# Side-chain swaps in a minibinder against thioredoxin

The target was thioredoxin from Magnetococcaceae.

Target sequence: MGYIEDITELQFENRVLDVGQPVLVKFWAEWCGNSRRMIPVLEEVAQQIHPAVQVVRMNIDHSPNLPGRFGVRGVPVFMLFDQGRIRDLRTGVMDEGEFTQWVEALIG

Starting binder sequence: MSAESLEELLAALRAFREEFFAEIERIREGIAELQEAAGSPEVREEFKELLVELHQYRVDKEREFSRAERALLEEIRRA

Modelled complex:
Amino acid sequence: MGYIEDITELQFENRVLDVGQPVLVKFWAEWCGNSRRMIPVLEEVAQQIHPAVQVVRMNIDHSPNLPGRFGVRGVPVFMLFDQGRIRDLRTGVMDEGEFTQWVEALIG
Amino acid sequence: MSAESLEELLAALRAFREEFFAEIERIREGIAELQEAAGSPEVREEFKELLVELHQYRVDKEREFSRAERALLEEIRRA
């Protein structure tokens, strides 16, 4: 969708760590039902927090090295970065209300 | 330094990187087990804070390894 950018692990530093505004990262896989369940939820949340928070996603099958190094074991995993540092992370499914509340509590 | 020697050094760096993150994962697993065993929300929150800090440590170290790898790849390109 127009509010979520797909990135590879080669783009992670430039698109997530060296960015001056908060970035929400979803780690996901096409084979995972829970990852797919979160697509409409993340699209809604991304639209609500745009442009204050950038939203990107990384497919763990297409980027096989970085997710494991960051401790991503299952998907989906959501990490909120602020000025290149992790503010918090969540694993698994969230409904839209839980997700929005989580992100809003972390941004200022 | 020859291209062959630099490629051997790159392979060694990649192997160290893999072993480093495997060890960090074992530490994460230990903290997560303690968090699950914790009986009070206050103690669970403390372990969560350690887990967040450990994830940040992974990010910092990944950047360091990536810079070292990039430097070696550039040396190989010049060799």
């Amino acid at each position: 969708m127009g509010y979520i950018e797909d990135i590879t692990e080669l783009q992670f530093e430039n698109r997530v760590l060296d960015v001056g505004q908060p970035v929400l990262v979803k780690f996901w896989a096409e084979w995972c039902g829970n990852s797919r369940r979160m697509i409409p939820v993340l699209e809604e949340v991304a639209q609500q927090i745009h442009p204050a928070v950038q939203v990107v996603r990384m497919n763990i099958d297409h980027s096989p090295n970085l997710p494991g190094r960051f401790g991503v074991r299952g998907v989906p995993v959501f990490m909120l970065f602020d000025q290149g540092r992790i503010r918090d992370l969540r694993t698994g499914v969230m409904d839209e209300g839980e997700f929005t509340q989580w992100v809003e509590a972390l941004i200022g | 330094m020859s291209a062959e020697s630099l490629e051997e050094l790159l392979a060694a760096l990649r192997a160290f990187r893999e072993e480093f993150f495997a060890e960090i994962e074992r530490i994460r697993e230990g903290i997560a087990e303690l968090q699950e065993a914790a009986g009070s929300p206050e103690v669970r929150e403390e372990f969560k804070e350690l887990l967040v800090e450990l994830h940040q440590y992974r990010v910092d170290k990944e950047r360091e390894f990536s810079r070292a790898e990039r430097a070696l790849l550039e040396e190989i390109r010049r060799a």

All structures and outcomes described here were predicted by computation, and none was measured in an experiment.

## 1. p.Arg58Leu

The first variant replaced Arg58, in the binder's second helix, with leucine. The starting design could not be placed reliably on the target, so the arginine had no assignable contacts. The modelled interface improved greatly, and this variant became the working design. Leu58 rested against target Phe70. A nonpolar side chain probably suited this aromatic surface better than a charged one, especially with the target's positive Arg69 nearby.

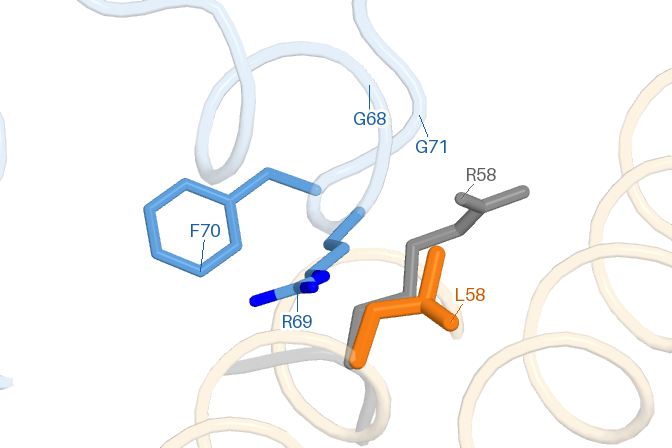
The p.Arg58Leu swap, with the old side chain in gray, the new one in orange, and target Gly68, Arg69, Phe70 and Gly71 in blue. The close-ups each come from a single predicted structure, whose polar contacts are dashed; the text goes by what most predictions agree on, which may be fewer bonds.

## 2. p.His55Arg

Binder His55, in helix 2, hydrogen-bonded to the backbone of target Phe70 and lay against Gly71, Met79 and Leu89. Swapping it for arginine was predicted to be very harmful, and histidine was kept. Arg55 bonded to the backbone of both Phe70 and Gly71 and still met Leu89, but no longer Met79. Elsewhere, binder Arg67 and Arg70 gained salt bridges to target Glu13, while binder Arg28 and Lys48 lost their bonds to the target backbone and Val52 left target Ile86. The longer side chain may have shifted the whole binder, at a cost the new polar contacts did not repay.

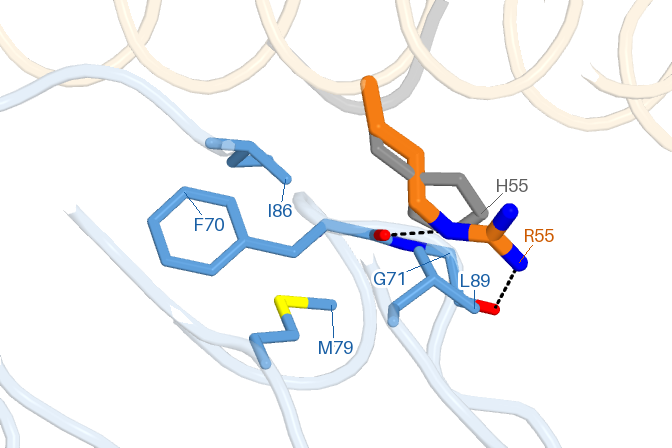
The p.His55Arg swap beside target Phe70, Gly71, Met79, Ile86 and Leu89.

## 3. p.Gln56Phe

Gln56, in binder helix 2, leaned on target Arg85 and hydrogen-bonded to the backbone of Ile86. Phenylalanine here was strongly disfavored by the calculation and was not adopted. The variant had no dependable position on the target. A phenyl ring cannot reproduce the amide's hydrogen bond, and that loss or the extra bulk may have been responsible.

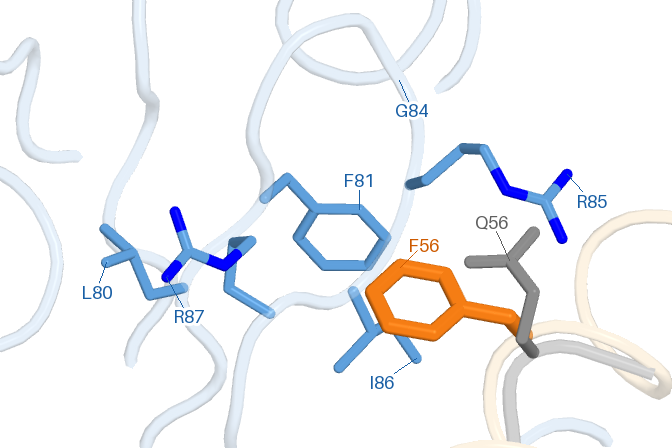
The p.Gln56Phe swap laid onto the earlier design's pose, near target Phe81, Arg85 and Ile86.

## 4. p.Arg28His + p.Val59Tyr

Binder Arg28, in helix 1, touched target Gly71 and hydrogen-bonded to its backbone, while Val59, in helix 2, sat among target Leu17, Phe70 and Phe81. The predicted effect of the pair was strongly negative, and neither swap was retained. No reliable complex emerged. Tyrosine may have overfilled the hydrophobic site, and histidine may have fallen short of Gly71, but the two effects could not be separated.

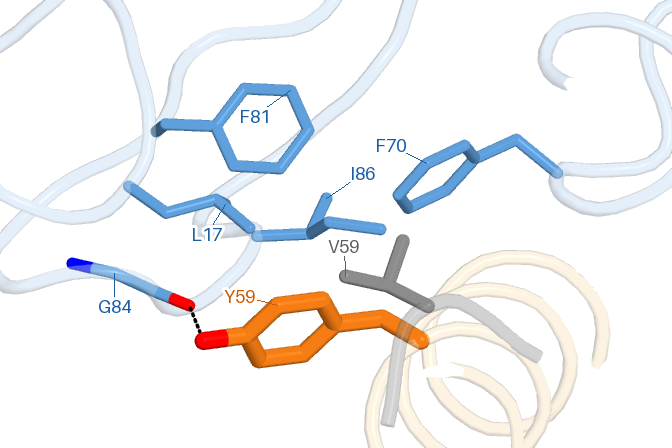
The p.Val59Tyr swap with target Leu17, Phe70 and Phe81.

## 5. p.Lys48Tyr + p.Asp60Gln

In binder helix 2, Lys48 formed a salt bridge with target Asp88 and a hydrogen bond to the backbone of Leu89, whereas Asp60 only grazed target Arg85. Together the swaps were predicted to diminish binding sharply, leaving the working design unchanged. The binder's placement became uncertain. Each swap removed a charge lying near an opposite charge on the target, so either could have contributed.

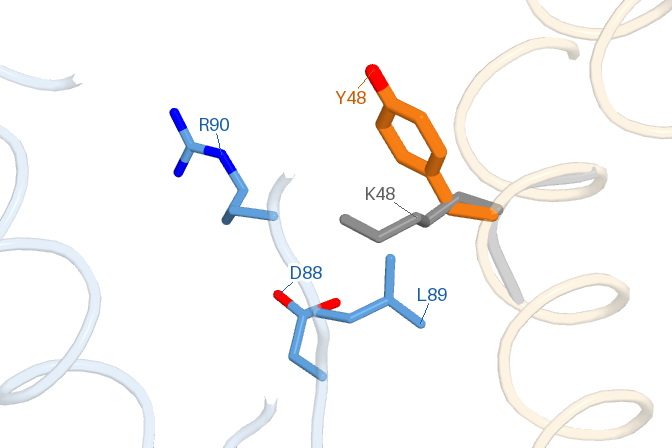
The p.Lys48Tyr swap superimposed on the earlier design's pose, with target Asp88, Leu89 and Arg90.

## 6. p.Leu58Gln + p.Arg78Glu

Binder Leu58 contacted target Phe70, and Arg78, at the end of helix 2, had no consistent partner on the target. The modelled interface deteriorated, and both swaps were dropped. Gln58 still touched Phe70, and also met target Arg69 and bonded to its backbone, but binder Arg28 lost its hydrogen bond to target Gly71. Glu78 made no stable contact. A polar group covering Phe70 less well was the likelier cause, although the charge reversal at position 78 could not be excluded.

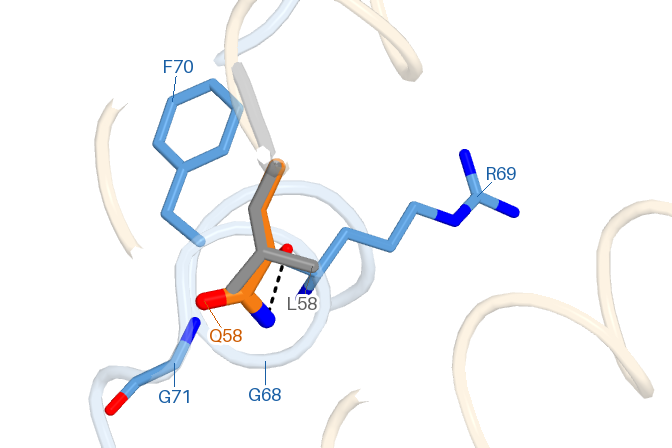
The p.Leu58Gln swap next to target Gly68, Arg69, Phe70 and Gly71.

## 7. p.Lys48Leu + p.Val59Leu

Leucine replaced both binder Lys48, the partner of target Asp88 and Leu89, and binder Val59, which met target Leu17, Phe70 and Phe81. The calculation strongly disfavored the combination, and it was set aside. No trustworthy binding arrangement was found. Leu48 could make neither of lysine's polar interactions, and Leu59, though still hydrophobic, was longer and differently branched than valine. Either change might have unsettled the fit.

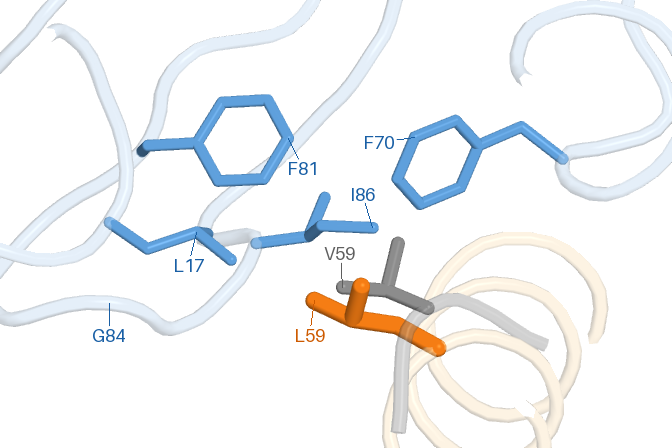
The p.Val59Leu swap among target Leu17, Phe70, Phe81 and Ile86.

## 8. p.Leu58Arg + p.Val59Ala

Binder Leu58 and Val59 both lay on target Phe70, with Val59 also reaching Leu17 and Phe81. Changing them to arginine and alanine was predicted to be very harmful, so the working design stood. Like the starting design, which also carried Arg58, this variant could not be positioned with confidence. The arginine alone might have accounted for that, leaving the cost of the smaller alanine unknown.

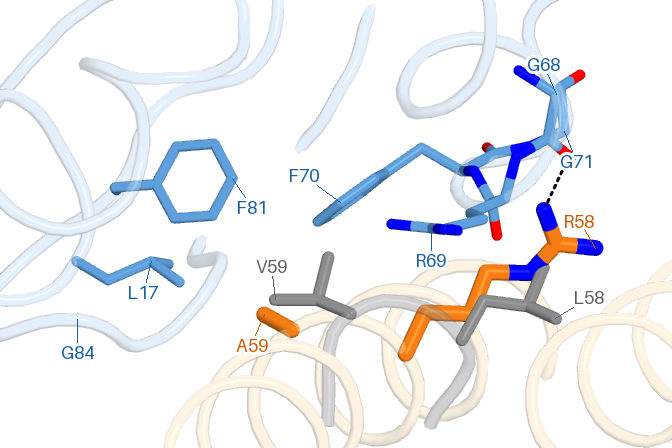
The p.Leu58Arg + p.Val59Ala swaps with target Leu17, Arg69, Phe70 and Phe81.

## 9. p.Lys48His

Binder Lys48, salt-bridged to target Asp88 and bonded to the Leu89 backbone, was changed to histidine. The swap was predicted to boost binding and joined Leu58 in the working design. His48 made a hydrogen bond to Asp88 in place of lysine's interactions, and binder Val52 gained contact with the same aspartate. The shorter polar residue may have let the helix settle closer to this target strand, outweighing the loss of the salt bridge.

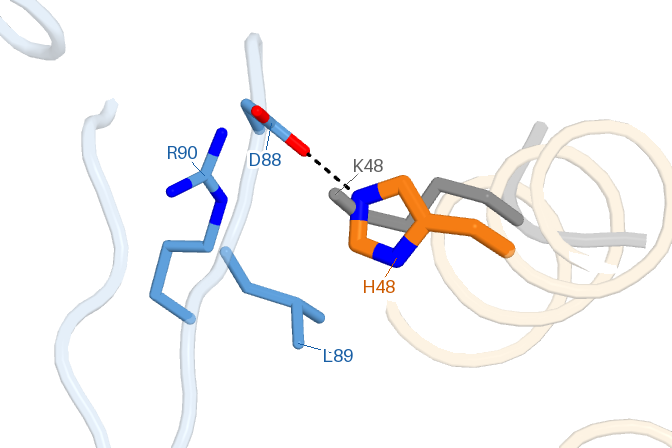
The p.Lys48His swap alongside target Asp88, Leu89 and Arg90.

## 10. p.Arg78Ala

Arg78, near the binder's C terminus, had no lasting contact with the target. Alanine was predicted to be harmless but offered no clear gain, and the working design kept arginine. Ala78 likewise did not engage the target, which probably explained the neutral result. This supported, without proving, the view that position 58 caused the decline in variant 6.

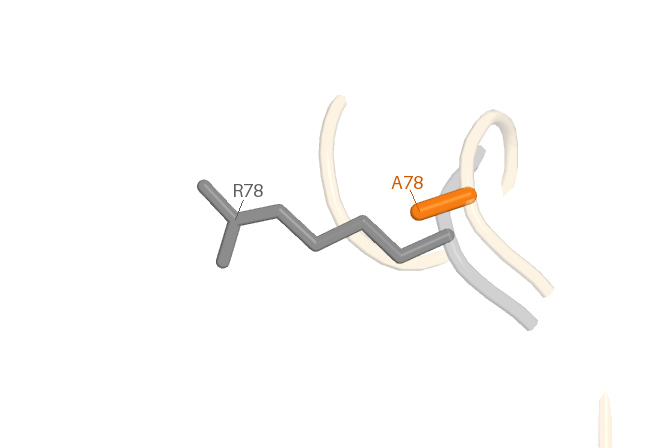
The p.Arg78Ala swap, with no target residue near enough to be drawn.

## 11. p.Arg28Trp + p.Arg63Lys

Binder Arg28 touched target Gly71 and bonded to its backbone, but lay close to the like-charged target Arg73. Arg63, in binder helix 2, rested on target Glu13 and Leu17 and formed salt bridges with Glu13 and Asp18. The modelled interface deteriorated markedly, and the pair was discarded. Trp28 lay against Gly71 and Arg73 without the hydrogen bond, Lys63 only brushed the former partners of Arg63, and binder Leu58 gained contact with target Arg69. Positive charge alone apparently did not preserve the salt bridges, perhaps because lysine lacks arginine's reach and broad guanidinium group.

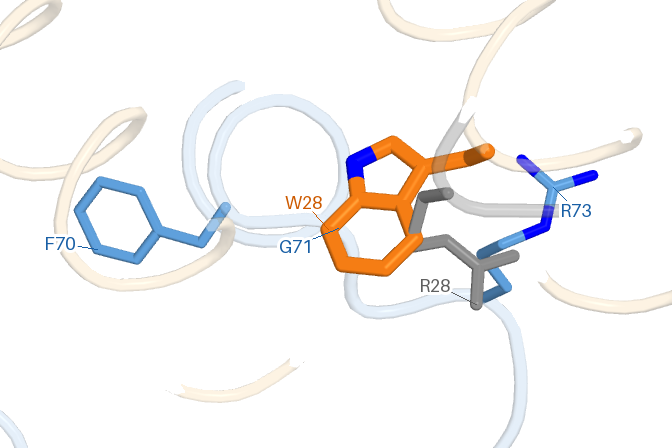
The p.Arg28Trp swap near target Phe70, Gly71 and Arg73.

## 12. p.Arg28Ser + p.Asp60Gln

Binder Arg28 bonded to the backbone of target Gly71, and in the current working design binder Asp60 formed a salt bridge with target Arg85. Swapping both had a large negative predicted effect, and neither change was carried forward. Ser28 and Gln60 made no persistent contacts, and binder Val52 parted from target Leu89. Losing polar anchors on both helices probably loosened the interface, though the share of each was unresolved.

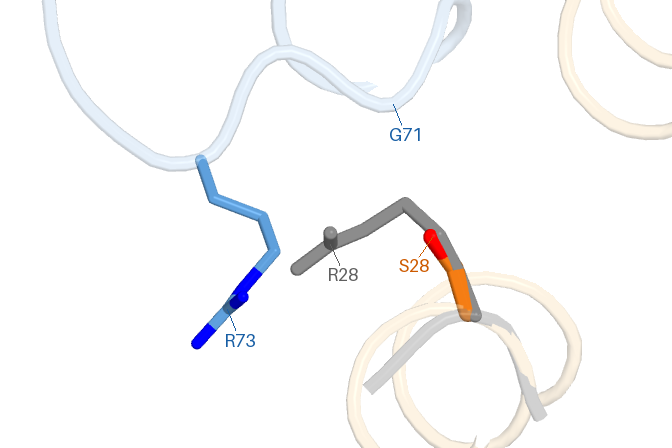
The p.Arg28Ser swap with target Gly71 and Arg73.

## 13. p.Arg28Trp

Tryptophan was introduced on its own at binder Arg28, the neighbor of target Gly71 and Arg73. It was predicted to be harmful, and arginine stayed. Trp28 again touched both residues without bonding to the Gly71 backbone. Binder Leu58 gained contact with target Arg69, while binder Glu25 no longer lay against Arg73. The hydrogen bond seemed to be worth more than relief from charge repulsion. Because the decline was smaller than in variant 11, p.Arg63Lys had probably added harm of its own there.

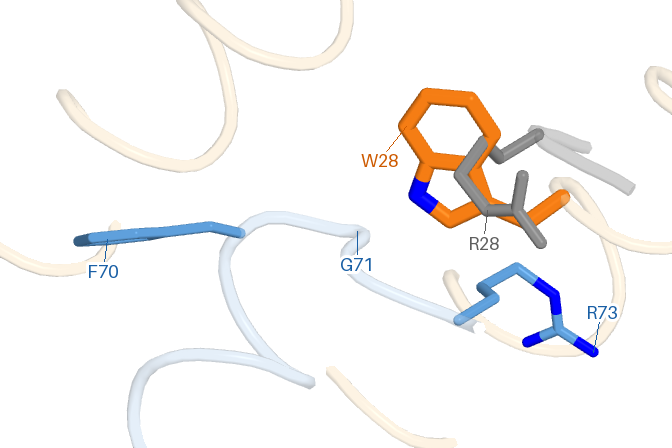
The p.Arg28Trp swap beside target Phe70, Gly71 and Arg73.

## 14. p.His55Phe + p.Arg63Ile

Binder His55 lay against target Gly71, Met79 and Leu89, and binder Arg63 paired with target Glu13 and Asp18 while touching Leu17. The two hydrophobic replacements were strongly disfavored by the calculation and were not kept. Phe55 contacted target Phe70, Met79 and Leu89, and Ile63 touched Glu13 and Leu17 but could form no salt bridge. Binder Arg67 paired with Glu13 instead, while binder Asp60 lost its bridge to target Arg85 and binder Glu62 left target Leu66. Nonpolar contact apparently could not replace the disrupted charge pairs, although neither swap was examined alone.

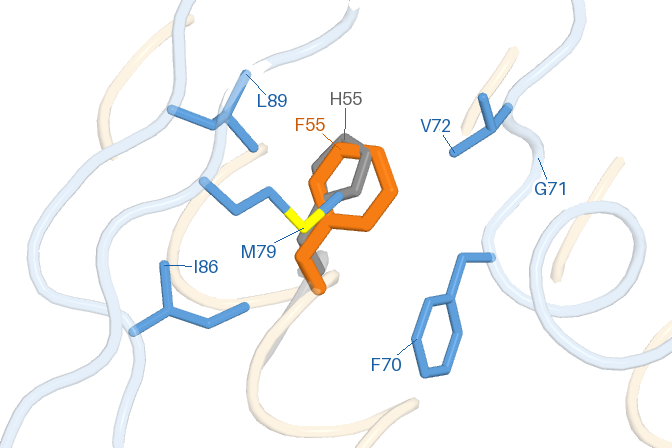
The p.His55Phe swap among target Phe70, Gly71, Met79 and Leu89.

## 15. p.Glu18Asp + p.Glu29Arg

Glu18 and Glu29, both in binder helix 1, made no regular contact with the target. The pair of swaps was predicted to be helpful, and both entered the working design. Asp18 skimmed target Arg69, Arg29 found no steady partner, and binder Glu62 gained contact with Arg69. These small changes did not clearly explain the gain, and neither swap could be credited individually.

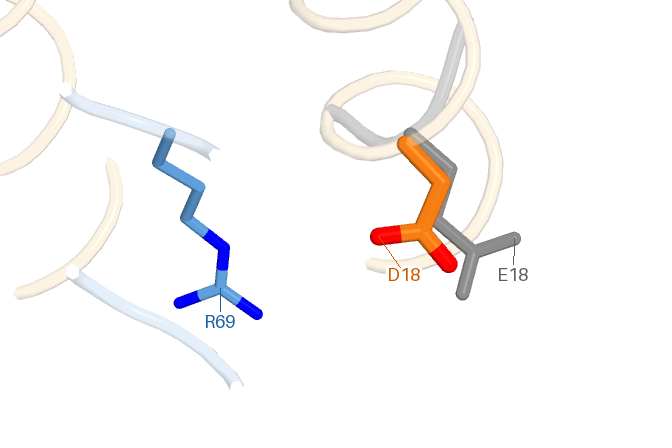
The p.Glu18Asp swap with target Arg69.

## 16. p.Asp60Asn

Binder Asp60, salt-bridged to target Arg85, was replaced with its neutral amide counterpart. This was predicted to diminish binding greatly, and aspartate was retained. The variant had no well-defined placement on the target. Since asparagine is nearly the same size and shape, the lost negative charge was the probable cause, consistent with the outcomes of both variants carrying Gln60.

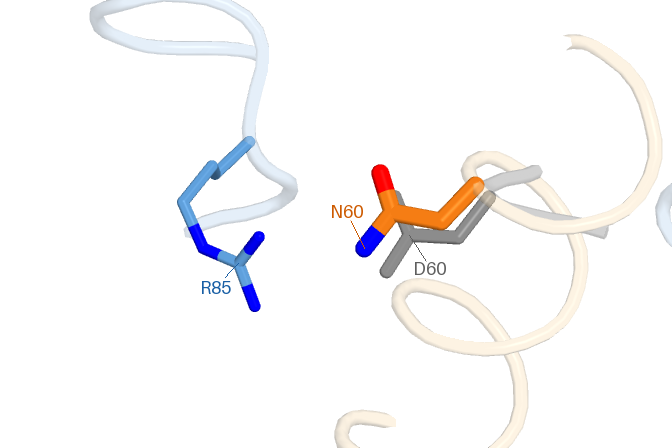
The p.Asp60Asn swap overlaid on the earlier design's pose, next to target Arg85.

## The final design and what the predictions favored

The best design was variant 15, carrying p.Glu18Asp + p.Glu29Arg + p.Lys48His + p.Arg58Leu. The calculation favored it greatly over the starting design, and its interface was modelled with confidence.

Final binder sequence: MSAESLEELLAALRAFRDEFFAEIERIRRGIAELQEAAGSPEVREEFHELLVELHQYLVDKEREFSRAERALLEEIRRA

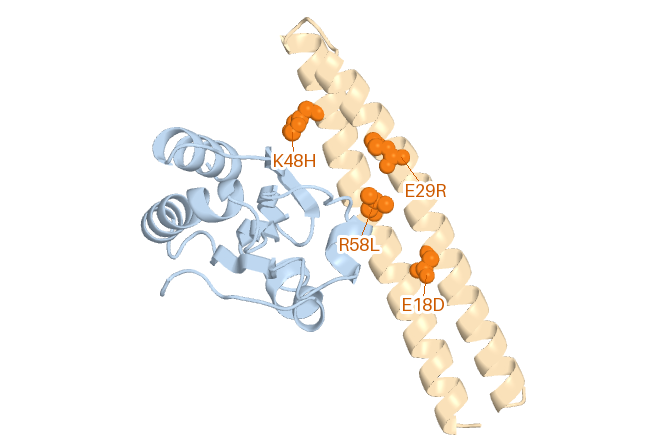
The whole final complex, with the target in pale blue, the binder in pale orange and the side chains that differ from the start as orange spheres.

The predictions favored a binder whose second helix covered the target's hydrophobic patch with modest nonpolar side chains: Leu58 on target Phe70, and Val59 among target Leu17, Phe70 and Phe81. Beside them, binder His55 combined contact with target Met79 and Leu89 with a hydrogen bond to the Phe70 backbone.

Around this center, the calculation preferred polar side chains matched to their partners in reach and charge. Binder Arg28 and Gln56 bonded to the target backbone at Gly71 and Ile86, respectively, and histidine was preferred to lysine at binder position 48, facing target Asp88. Binder position 60 called for a negative charge opposite target Arg85, and position 63 for arginine opposite target Glu13 and Asp18. Binder Glu25 and Glu62 also paired with target Arg73 and Arg69, respectively, but were never varied.

Single swaps argued against arginine at binder positions 55 and 58, phenylalanine at 56, tryptophan at 28 and asparagine at 60. Glutamine at 58 and every replacement of Val59 or Arg63 were also disfavored, though only in combination with other swaps. Overall, the predictions favored keeping the center compact and uncharged, and avoiding swaps that traded the surrounding hydrogen bonds and salt bridges for hydrophobic bulk.